# Mutations in a minibinder designed against an Immunity protein 63 domain-containing protein

The target was an Immunity protein 63 domain-containing protein from unclassified Deltaproteobacteria.

Target sequence: MDALSLDNILRKVLDAFSIVYADFNAEEYQPYRERGIGGFVRFDEGKIFFDRLLPPEEEDRTWAHEVLSVYYYWLEGIIRHDDEVEMEARLLCEDEGCLAVLRRYRELARERVVPGQG

Starting binder sequence: GPMTEEEKAEAKERKLLAIFLNKIQDLYVNSLDMEYEEIKKKAQEILEEFKELMKEQGIKKEAQAILEKAMTGSADNMLDNLQ

Predicted structure:
Amino acid sequence: MDALSLDNILRKVLDAFSIVYADFNAEEYQPYRERGIGGFVRFDEGKIFFDRLLPPEEEDRTWAHEVLSVYYYWLEGIIRHDDEVEMEARLLCEDEGCLAVLRRYRELARERVVPGQG
Amino acid sequence: GPMTEEEKAEAKERKLLAIFLNKIQDLYVNSLDMEYEEIKKKAQEILEEFKELMKEQGIKKEAQAILEKAMTGSADNMLDNLQ
């Protein structure tokens, strides 16, 4: 997968789904924390959730995994085994071009607080 | 513009799939104290429930087959993550 293809995937996924950062230490996320889950999708809400406290490199991989899962499974109707998606996510994060694209979208999603709102 | 009948059917199918996926995810995250075979049995029960629901809601047979494959694949992926 190249950086242009990933940019197209990210645009399609983020057109259909909102990104939510939450503190997975909060009570409502405790079952996810106990399973070691740093990101998940709520398809009926159109939202992809990420733990606000993920280390940066783990967040890169988790972003790639959740985005690819939504793209293949939900948008394209392609059934992929979770191990295959995880492998592709890890390879994607090893490619400098793809990683730069992924981080650009991730940074925009993390910086949604408008300065000065009271 | 107004949705076509095909677009309405697809929206109904997507909503049904989304509800199924949420149930499988809920089973996965809330089953730490359950044995694998118990989780597998519950996943199969959810799958059978949704097969019947597709028939009751008049989902076309072709769409039922596609949805069933997606639902089965999701449940199997969840069970594989337990092993």

All structures and effects on binding were predicted by computation, and none was measured experimentally.

## Arg14Lys + Ala18Leu + Asn81Asp

Relative to the starting design, Arg14Lys + Ala18Leu + Asn81Asp was strongly disfavored by the calculation. Binder Arg14 had hydrogen-bonded to the backbone of target Trp74, and positions 14, 17, 18 and 21 all lost contact with that tryptophan. The new Asp81 bonded to the backbone of target Asp82 but lay near Asp83, which may have repelled it.

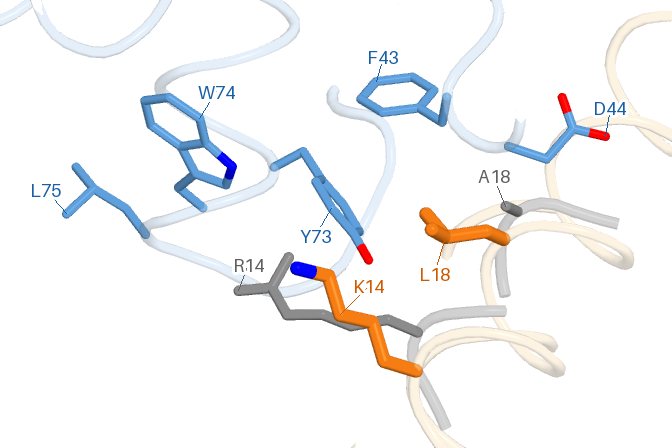
Ala18Leu and Arg14Lys, with old side chains in gray, new ones in orange and target residues, including Phe43, Tyr73 and Trp74, in blue. Only one of the repeated predictions is pictured each time, with dashes for its possible hydrogen bonds; the discussion ignores those that don't recur across predictions.

## Leu17Ser + Gln25Tyr + Asn77Arg

Leu17Ser + Gln25Tyr + Asn77Arg was predicted to be very damaging to the starting design, and no reliable binding pose emerged. Binder Gln25 had hydrogen-bonded to target Tyr32, Arg42 and the Val41 backbone, an arrangement that a bulky tyrosine might not reproduce. The other mutations replaced residues that contacted target Trp74, Arg80 and Asp82, so the cause remained uncertain.

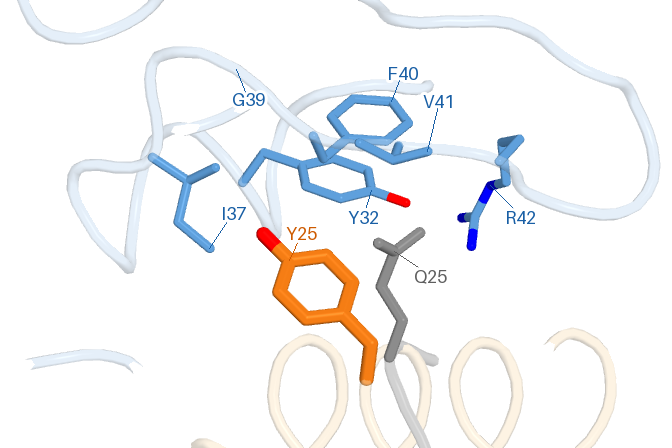
Gln25Tyr beside target Tyr32, Phe40, Val41 and Arg42.

## Arg14Lys + Leu17Lys + Asn22Asp

The calculation favored Arg14Lys + Leu17Lys + Asn22Asp, which became the best design so far and the basis of subsequent variants. Binder Asn22 had hydrogen-bonded to target Asp44, whereas Asp22 bonded to the backbone of Phe43 and Asp44. A carboxylate is a good partner for backbone NH groups, and the neighboring target Arg42 may have offset its charge.

Binder position 17 exchanged packing against target Trp74 for contact with Tyr73 and a hydrogen bond to the Gly77 backbone, while Lys14 found no lasting partner. Binder Lys15 gained a salt bridge to target Asp44, which Ile19 now also touched. The Trp74 contacts disappeared and thus seemed dispensable, but no single mutation could be credited with the gain.

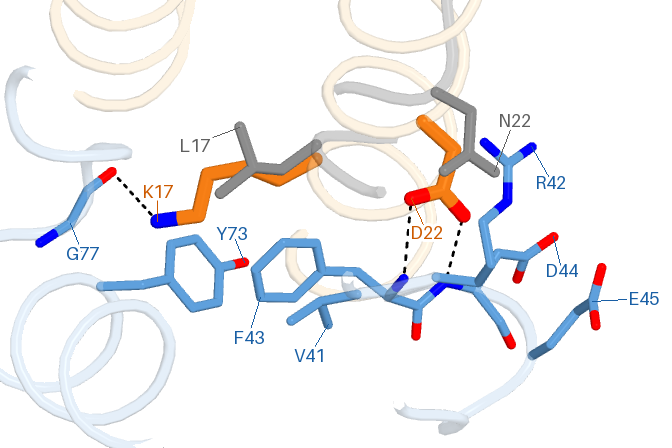
Asn22Asp and Leu17Lys with target Arg42, Phe43, Asp44, Tyr73 and Gly77.

## Lys17Tyr + Val29His

Compared with the best design so far, Lys17Tyr + Val29His was heavily disfavored, and the binder could not be placed with confidence. The variant removed the lysine that had bonded to target Gly77. It also put a larger, more polar ring where valine had rested against target Pro31 and Tyr32. Either change may have disturbed the fit.

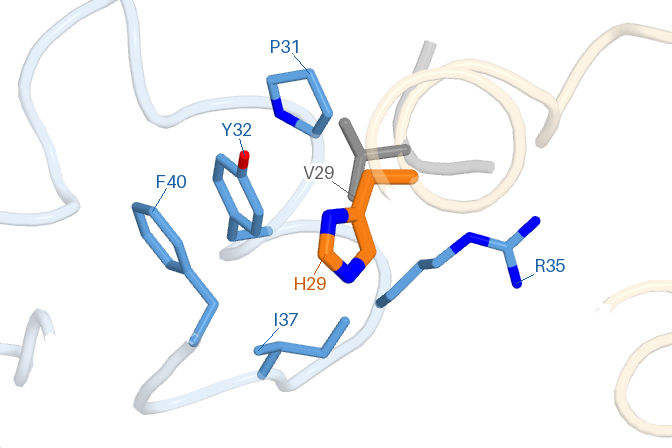
Val29His near target Pro31, Tyr32 and Arg35.

## Lys14Arg + Ile19Leu + Leu21Gln

Lys14Arg + Ile19Leu + Leu21Gln was predicted to be damaging. Binder position 14 still lacked a steady contact, and Leu19 still touched target Asp44. Gln21 kept the leucine's contacts with target Phe43 and Ile79 but lost Tyr73, while binder Lys17 and Gln25 lost their bonds to the target backbone. A polar amide probably suited this hydrophobic patch less well.

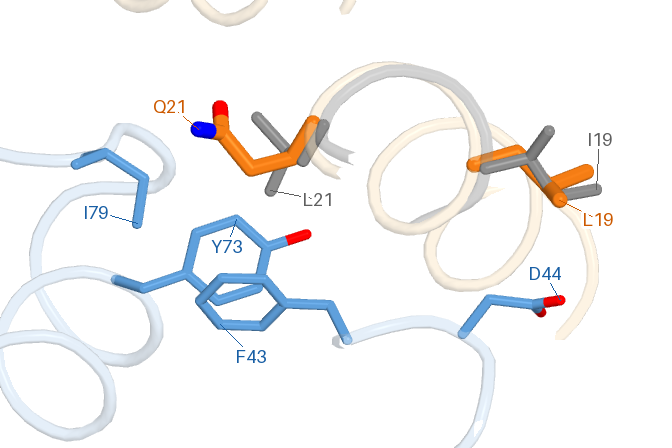
Leu21Gln and Ile19Leu with target Phe43, Asp44, Tyr73 and Ile79.

## Lys17Leu + Leu21Lys + Ser74Asp

The calculation strongly disfavored Lys17Leu + Leu21Lys + Ser74Asp and gave no dependable pose. Binder Lys17 and Ser74 had bonded to the target backbone at Gly77 and Ile79, respectively. Neither a leucine nor a charged aspartate side chain can donate a hydrogen bond, and Lys21 would presumably have brought charge into hydrophobic surroundings.

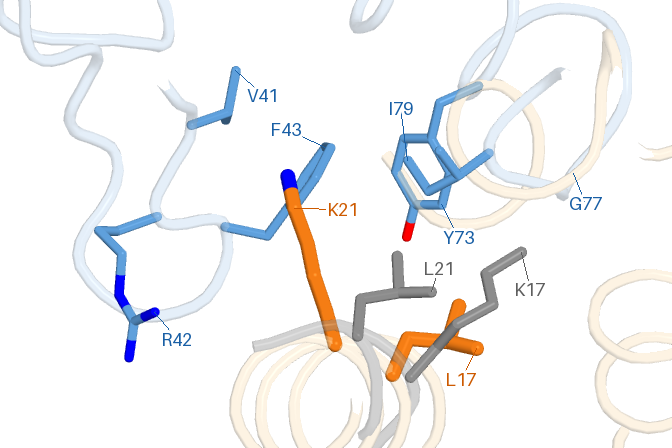
Leu21Lys and Lys17Leu laid onto the earlier design's pose, near target Phe43, Tyr73, Gly77 and Ile79.

## Ile19Ser + Tyr28Gln + Asn81Lys

Ile19Ser + Tyr28Gln + Asn81Lys was predicted to be highly damaging. Binder Lys81 gained salt bridges to target Asp82 and Asp83, and Ser19 hydrogen-bonded to target Asp44. However, Gln28 lacked the tyrosine's packing against target Arg35 and Ile37, and binder Gln25 stopped packing against target Tyr32. The lost packing may have outweighed the new polar contacts.

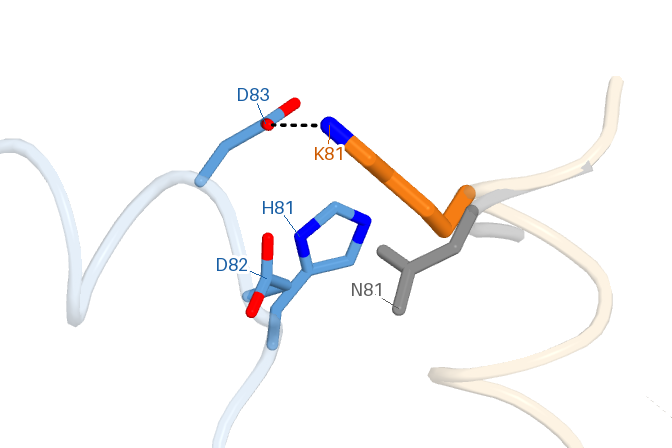
Asn81Lys beside target His81, Asp82 and Asp83.

## Asn77Lys + Leu82Val

Asn77Lys + Leu82Val was disfavored by a wide margin. Binder Asn77 had bonded to the backbone of target Ile79 and touched His81, whereas the longer lysine lay against Ile78 and Arg80. Binder Lys17 also lost target Tyr73 and Gly77. Because binder position 82 only grazed target Arg35 with either residue, Asn77Lys seemed the likelier cause.

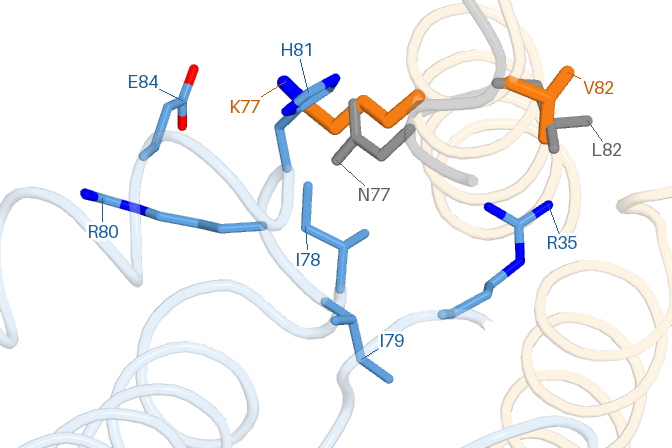
Asn77Lys and Leu82Val with target Arg35, Ile78, Ile79, Arg80 and His81.

## Leu21Glu + Asp26Leu + Ser74Pro

Severe damage was predicted for Leu21Glu + Asp26Leu + Ser74Pro, whose placement on the target was unresolved. Leucine could not replace the salt bridge from binder Asp26 to target Arg42, and Glu21 would have faced hydrophobic residues. Proline removed the serine that had bonded to target Ile79 and may also have distorted the binder's third helix.

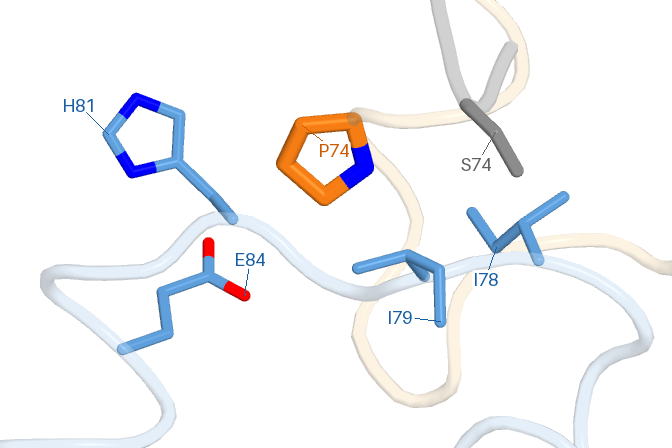
Ser74Pro laid onto the earlier design's pose, near target Ile78, Ile79 and His81.

## Leu21Phe + Leu32Tyr + Asp80Met

Leu21Phe + Leu32Tyr + Asp80Met was strongly disfavored by the calculation. Binder Phe21 additionally reached target Gly77 and Ile78, the new tyrosine reached target Pro31, and Met80 stayed against target His81. Hydrogen bonds were lost from binder Lys17 to target Gly77 and from binder Gln25 to target Tyr32, suggesting that the added bulk displaced polar contacts.

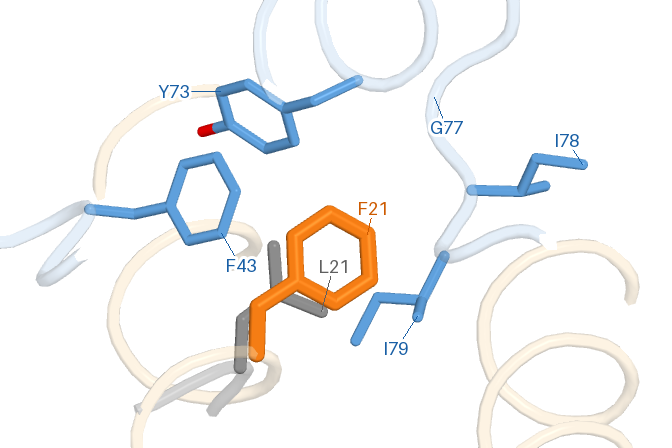
Leu21Phe among target Phe43, Tyr73, Gly77, Ile78 and Ile79.

## Leu21Lys + Asp26Asn + Asp80Arg

Leu21Lys + Asp26Asn + Asp80Arg was predicted to be very damaging. Binder Lys21 lay against target Phe43 and Ile79, probably a poor setting for a charge, and both it and Lys17 lost target Tyr73. Asn26 made a hydrogen bond in place of the salt bridge to target Arg42, while Arg80 retained contact with target His81.

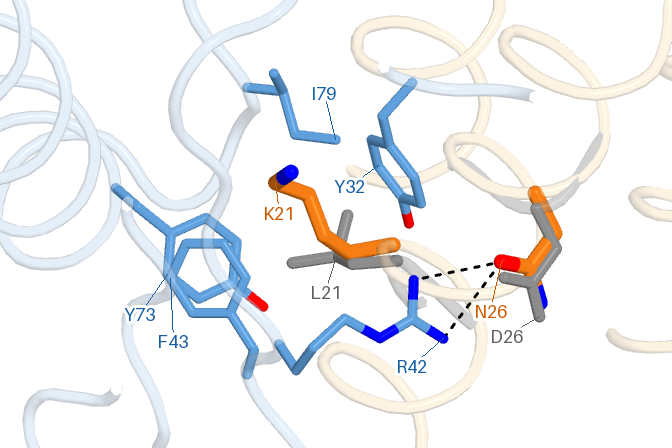
Leu21Lys and Asp26Asn with target Arg42, Phe43, Tyr73 and Ile79.

## Asp22Arg + Asn77Asp

The calculation heavily disfavored Asp22Arg + Asn77Asp. Binder Arg22 formed salt bridges to target Asp44 and Glu45, but it gave up the aspartate's backbone hydrogen bonds and approached the positive target Arg42. Binder Lys15 and Ile19 lost target Asp44, and Asp77 made no bond to target Ile79. The new salt bridges apparently did not compensate.

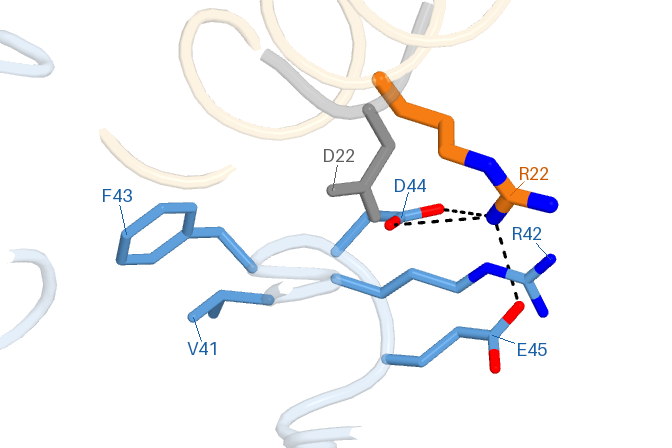
Asp22Arg beside target Arg42, Phe43, Asp44 and Glu45.

## Ala18Asp + Ser31Arg + Leu32Tyr

Ala18Asp + Ser31Arg + Leu32Tyr was predicted to be highly damaging and yielded no trustworthy complex. Binder Ala18 had sat against target Phe43 and Asp44, while Ser31 had hydrogen-bonded to target Arg35, which Leu32 also touched. Repulsion was a plausible cause, since Asp18 and Arg31 would each have faced a like charge.

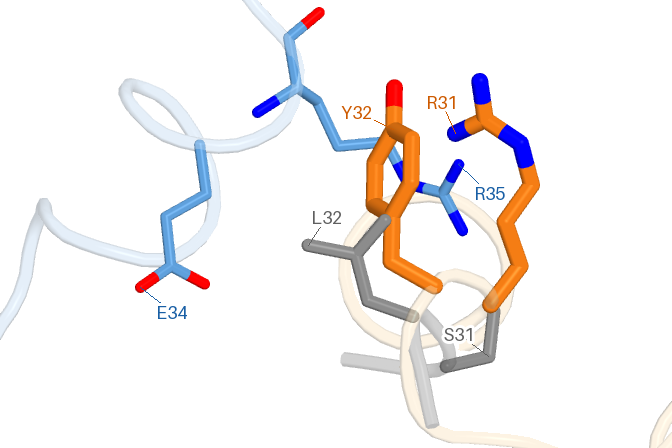
Leu32Tyr and Ser31Arg laid onto the earlier design's pose, beside target Glu34 and Arg35.

## Lys15Ala + Ile19Ala + Ala70Ser

Lys15Ala + Ile19Ala + Ala70Ser was disfavored by the calculation. The short alanines scarcely reached target Asp44, removing the salt bridge and packing that their predecessors had supplied. Binder Ser70 gained a hydrogen bond to the backbone of target Gly77, which seemingly did not make up the loss.

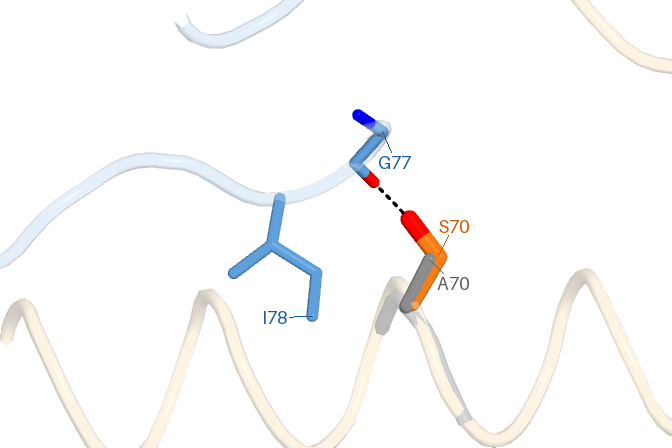
Ala70Ser next to target Gly77 and Ile78.

## Asp22Glu + Tyr28Leu + Ser31Pro

For Asp22Glu + Tyr28Leu + Ser31Pro, the predicted damage was large and the pose uncertain. Glutamate kept the charge of binder Asp22 but may have been too long to meet the target backbone at Phe43 and Asp44. The other mutations removed the aromatic ring and the serine hydroxyl that had engaged target Arg35.

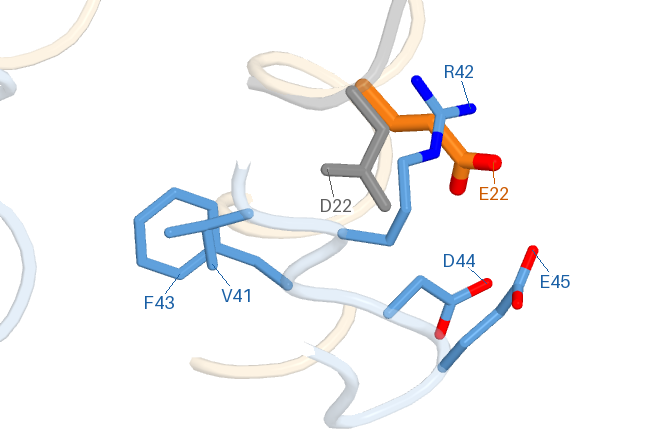
Asp22Glu laid onto the earlier design's pose, near target Arg42, Phe43 and Asp44.

## Lys17Arg + Leu21Ala + Asn81Phe

The calculation strongly disfavored Lys17Arg + Leu21Ala + Asn81Phe, and no pose was reliable enough to show why. Binder Ala21 may have left a gap against target Phe43, Tyr73 and Ile79. Phe81 offered no polar partner for target Asp82, and Arg17 might not have preserved the bond to target Gly77.

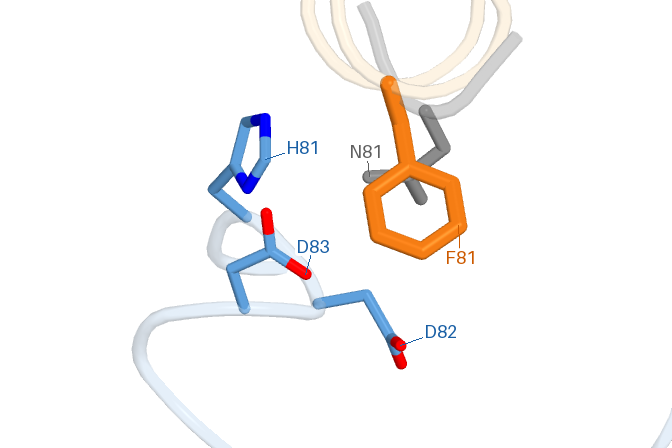
Asn81Phe laid onto the earlier design's pose, beside target His81, Asp82 and Asp83.

## Ala18Met + Asp26Asn

Ala18Met + Asp26Asn was predicted to be severely damaging. Binder Met18 touched target Phe43 and Asp44 just as alanine had, while Asn26 reduced the salt bridge with target Arg42 to a hydrogen bond. Binder Asp22 now lay close to the like charge of target Asp44, and Gln25 lost its packing against target Tyr32. Crowding and poorer charge pairing may both have contributed.

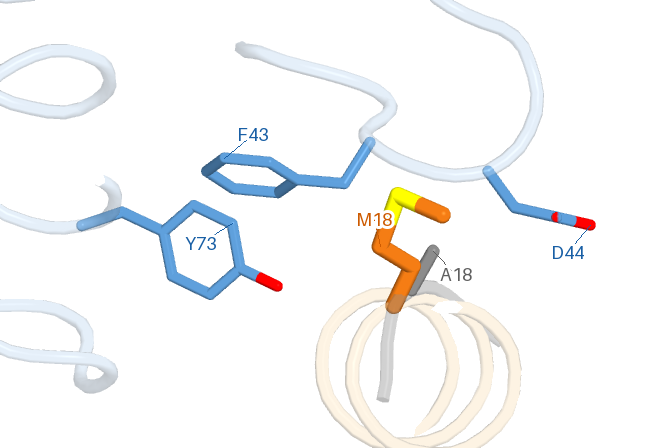
Ala18Met with target Phe43, Asp44 and Tyr73.

## Leu21Met + Asn81Arg

Leu21Met + Asn81Arg was predicted to be advantageous, and both mutations were carried forward in the best design so far. Binder Arg81 added a salt bridge to target Asp82, which asparagine had only touched. Met21, hydrophobic and flexible, kept target Tyr73 and Ile79 but lost Phe43, and binder Gln25 lost target Tyr32 and Phe40. The salt bridge may have helped, although it was not tested alone, and similar pairing by Lys81 had not rescued an earlier variant.

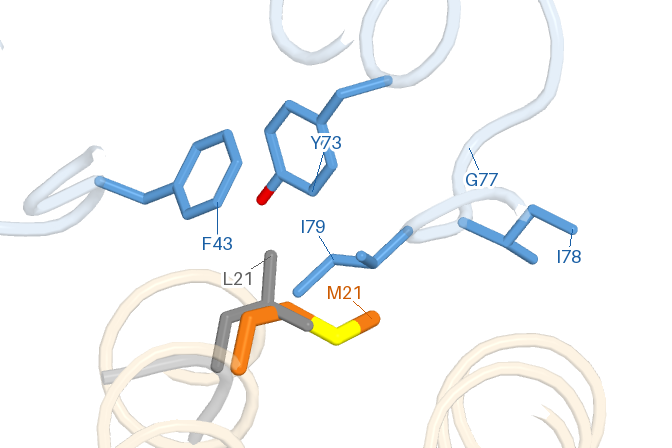
Leu21Met among target Phe43, Tyr73 and Ile79.

## Met21Phe + Val29Leu + Arg81Gln

Against the updated design, Met21Phe + Val29Leu + Arg81Gln was strongly disfavored. Binder Gln81 lost the salt bridge to target Asp82, Phe21 added contact with target Ile78, and Leu29 kept target Pro31 and Tyr32. Binder Gln25 gained a hydrogen bond to target Arg42, but Tyr28 lost target Ile37. The missing charge or the larger side chains could have been responsible.

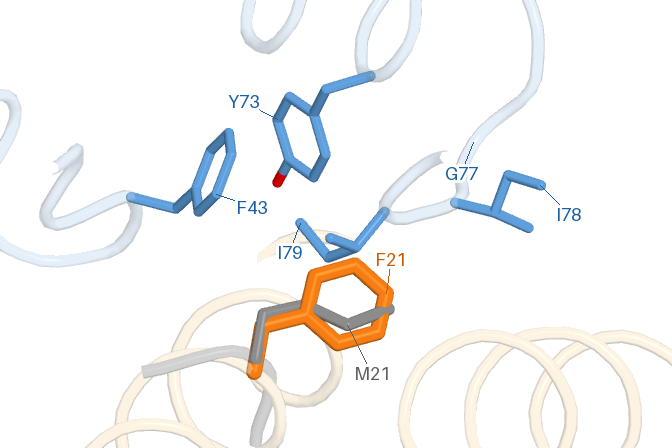
Met21Phe near target Tyr73, Ile78 and Ile79.

## Arg14Lys + Leu17Lys + Leu21Met + Asn22Asp + Asn81Arg

The best design overall carried these five mutations and was strongly favored over the starting design by the calculation, with a confidently predicted interface.

Final binder sequence: GPMTEEEKAEAKEKKLKAIFMDKIQDLYVNSLDMEYEEIKKKAQEILEEFKELMKEQGIKKEAQAILEKAMTGSADNMLDRLQ

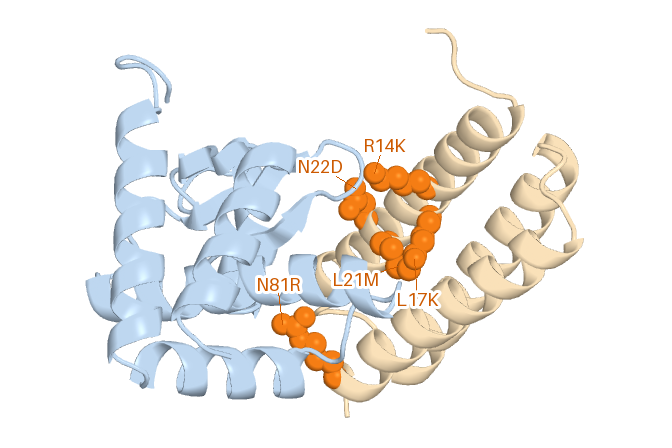
The final complex, with the target in pale blue, the binder in pale orange and side chains that differ from the start as orange spheres.

## What the predictions favored

The binder's first helix carried most of the modelled interface. The predictions favored aspartate at position 22, against the target backbone at Phe43 and Asp44, and at position 26, paired with target Arg42. Target Asp44 was best met by binder Lys15, a small Ala18 and Ile19. Against target Tyr73 and Ile79, position 21 suited methionine or leucine, with binder Lys17 reaching the target Gly77 backbone. Farther along, binder Gln25 bonded to the target Val41 backbone, Val29 covered target Pro31 and Tyr32, and binder Tyr28, Ser31 and Leu32 surrounded target Arg35.

On the third helix, the favored residues were the neutral, polar Ser74 and Asn77 at the backbone of target Ile79, and Arg81 opposite target Asp82.

The predictions argued against charged, polar, aromatic or very small residues at binder position 21, larger residues at 18, loss of aspartate at 22 or 26, and like charges beside target Arg35, Arg42 or Asp83. Extra packing or salt bridges generally did not repay the loss of hydrogen bonds to the target backbone. Because every variant combined mutations, these preferences for individual positions remained inferences.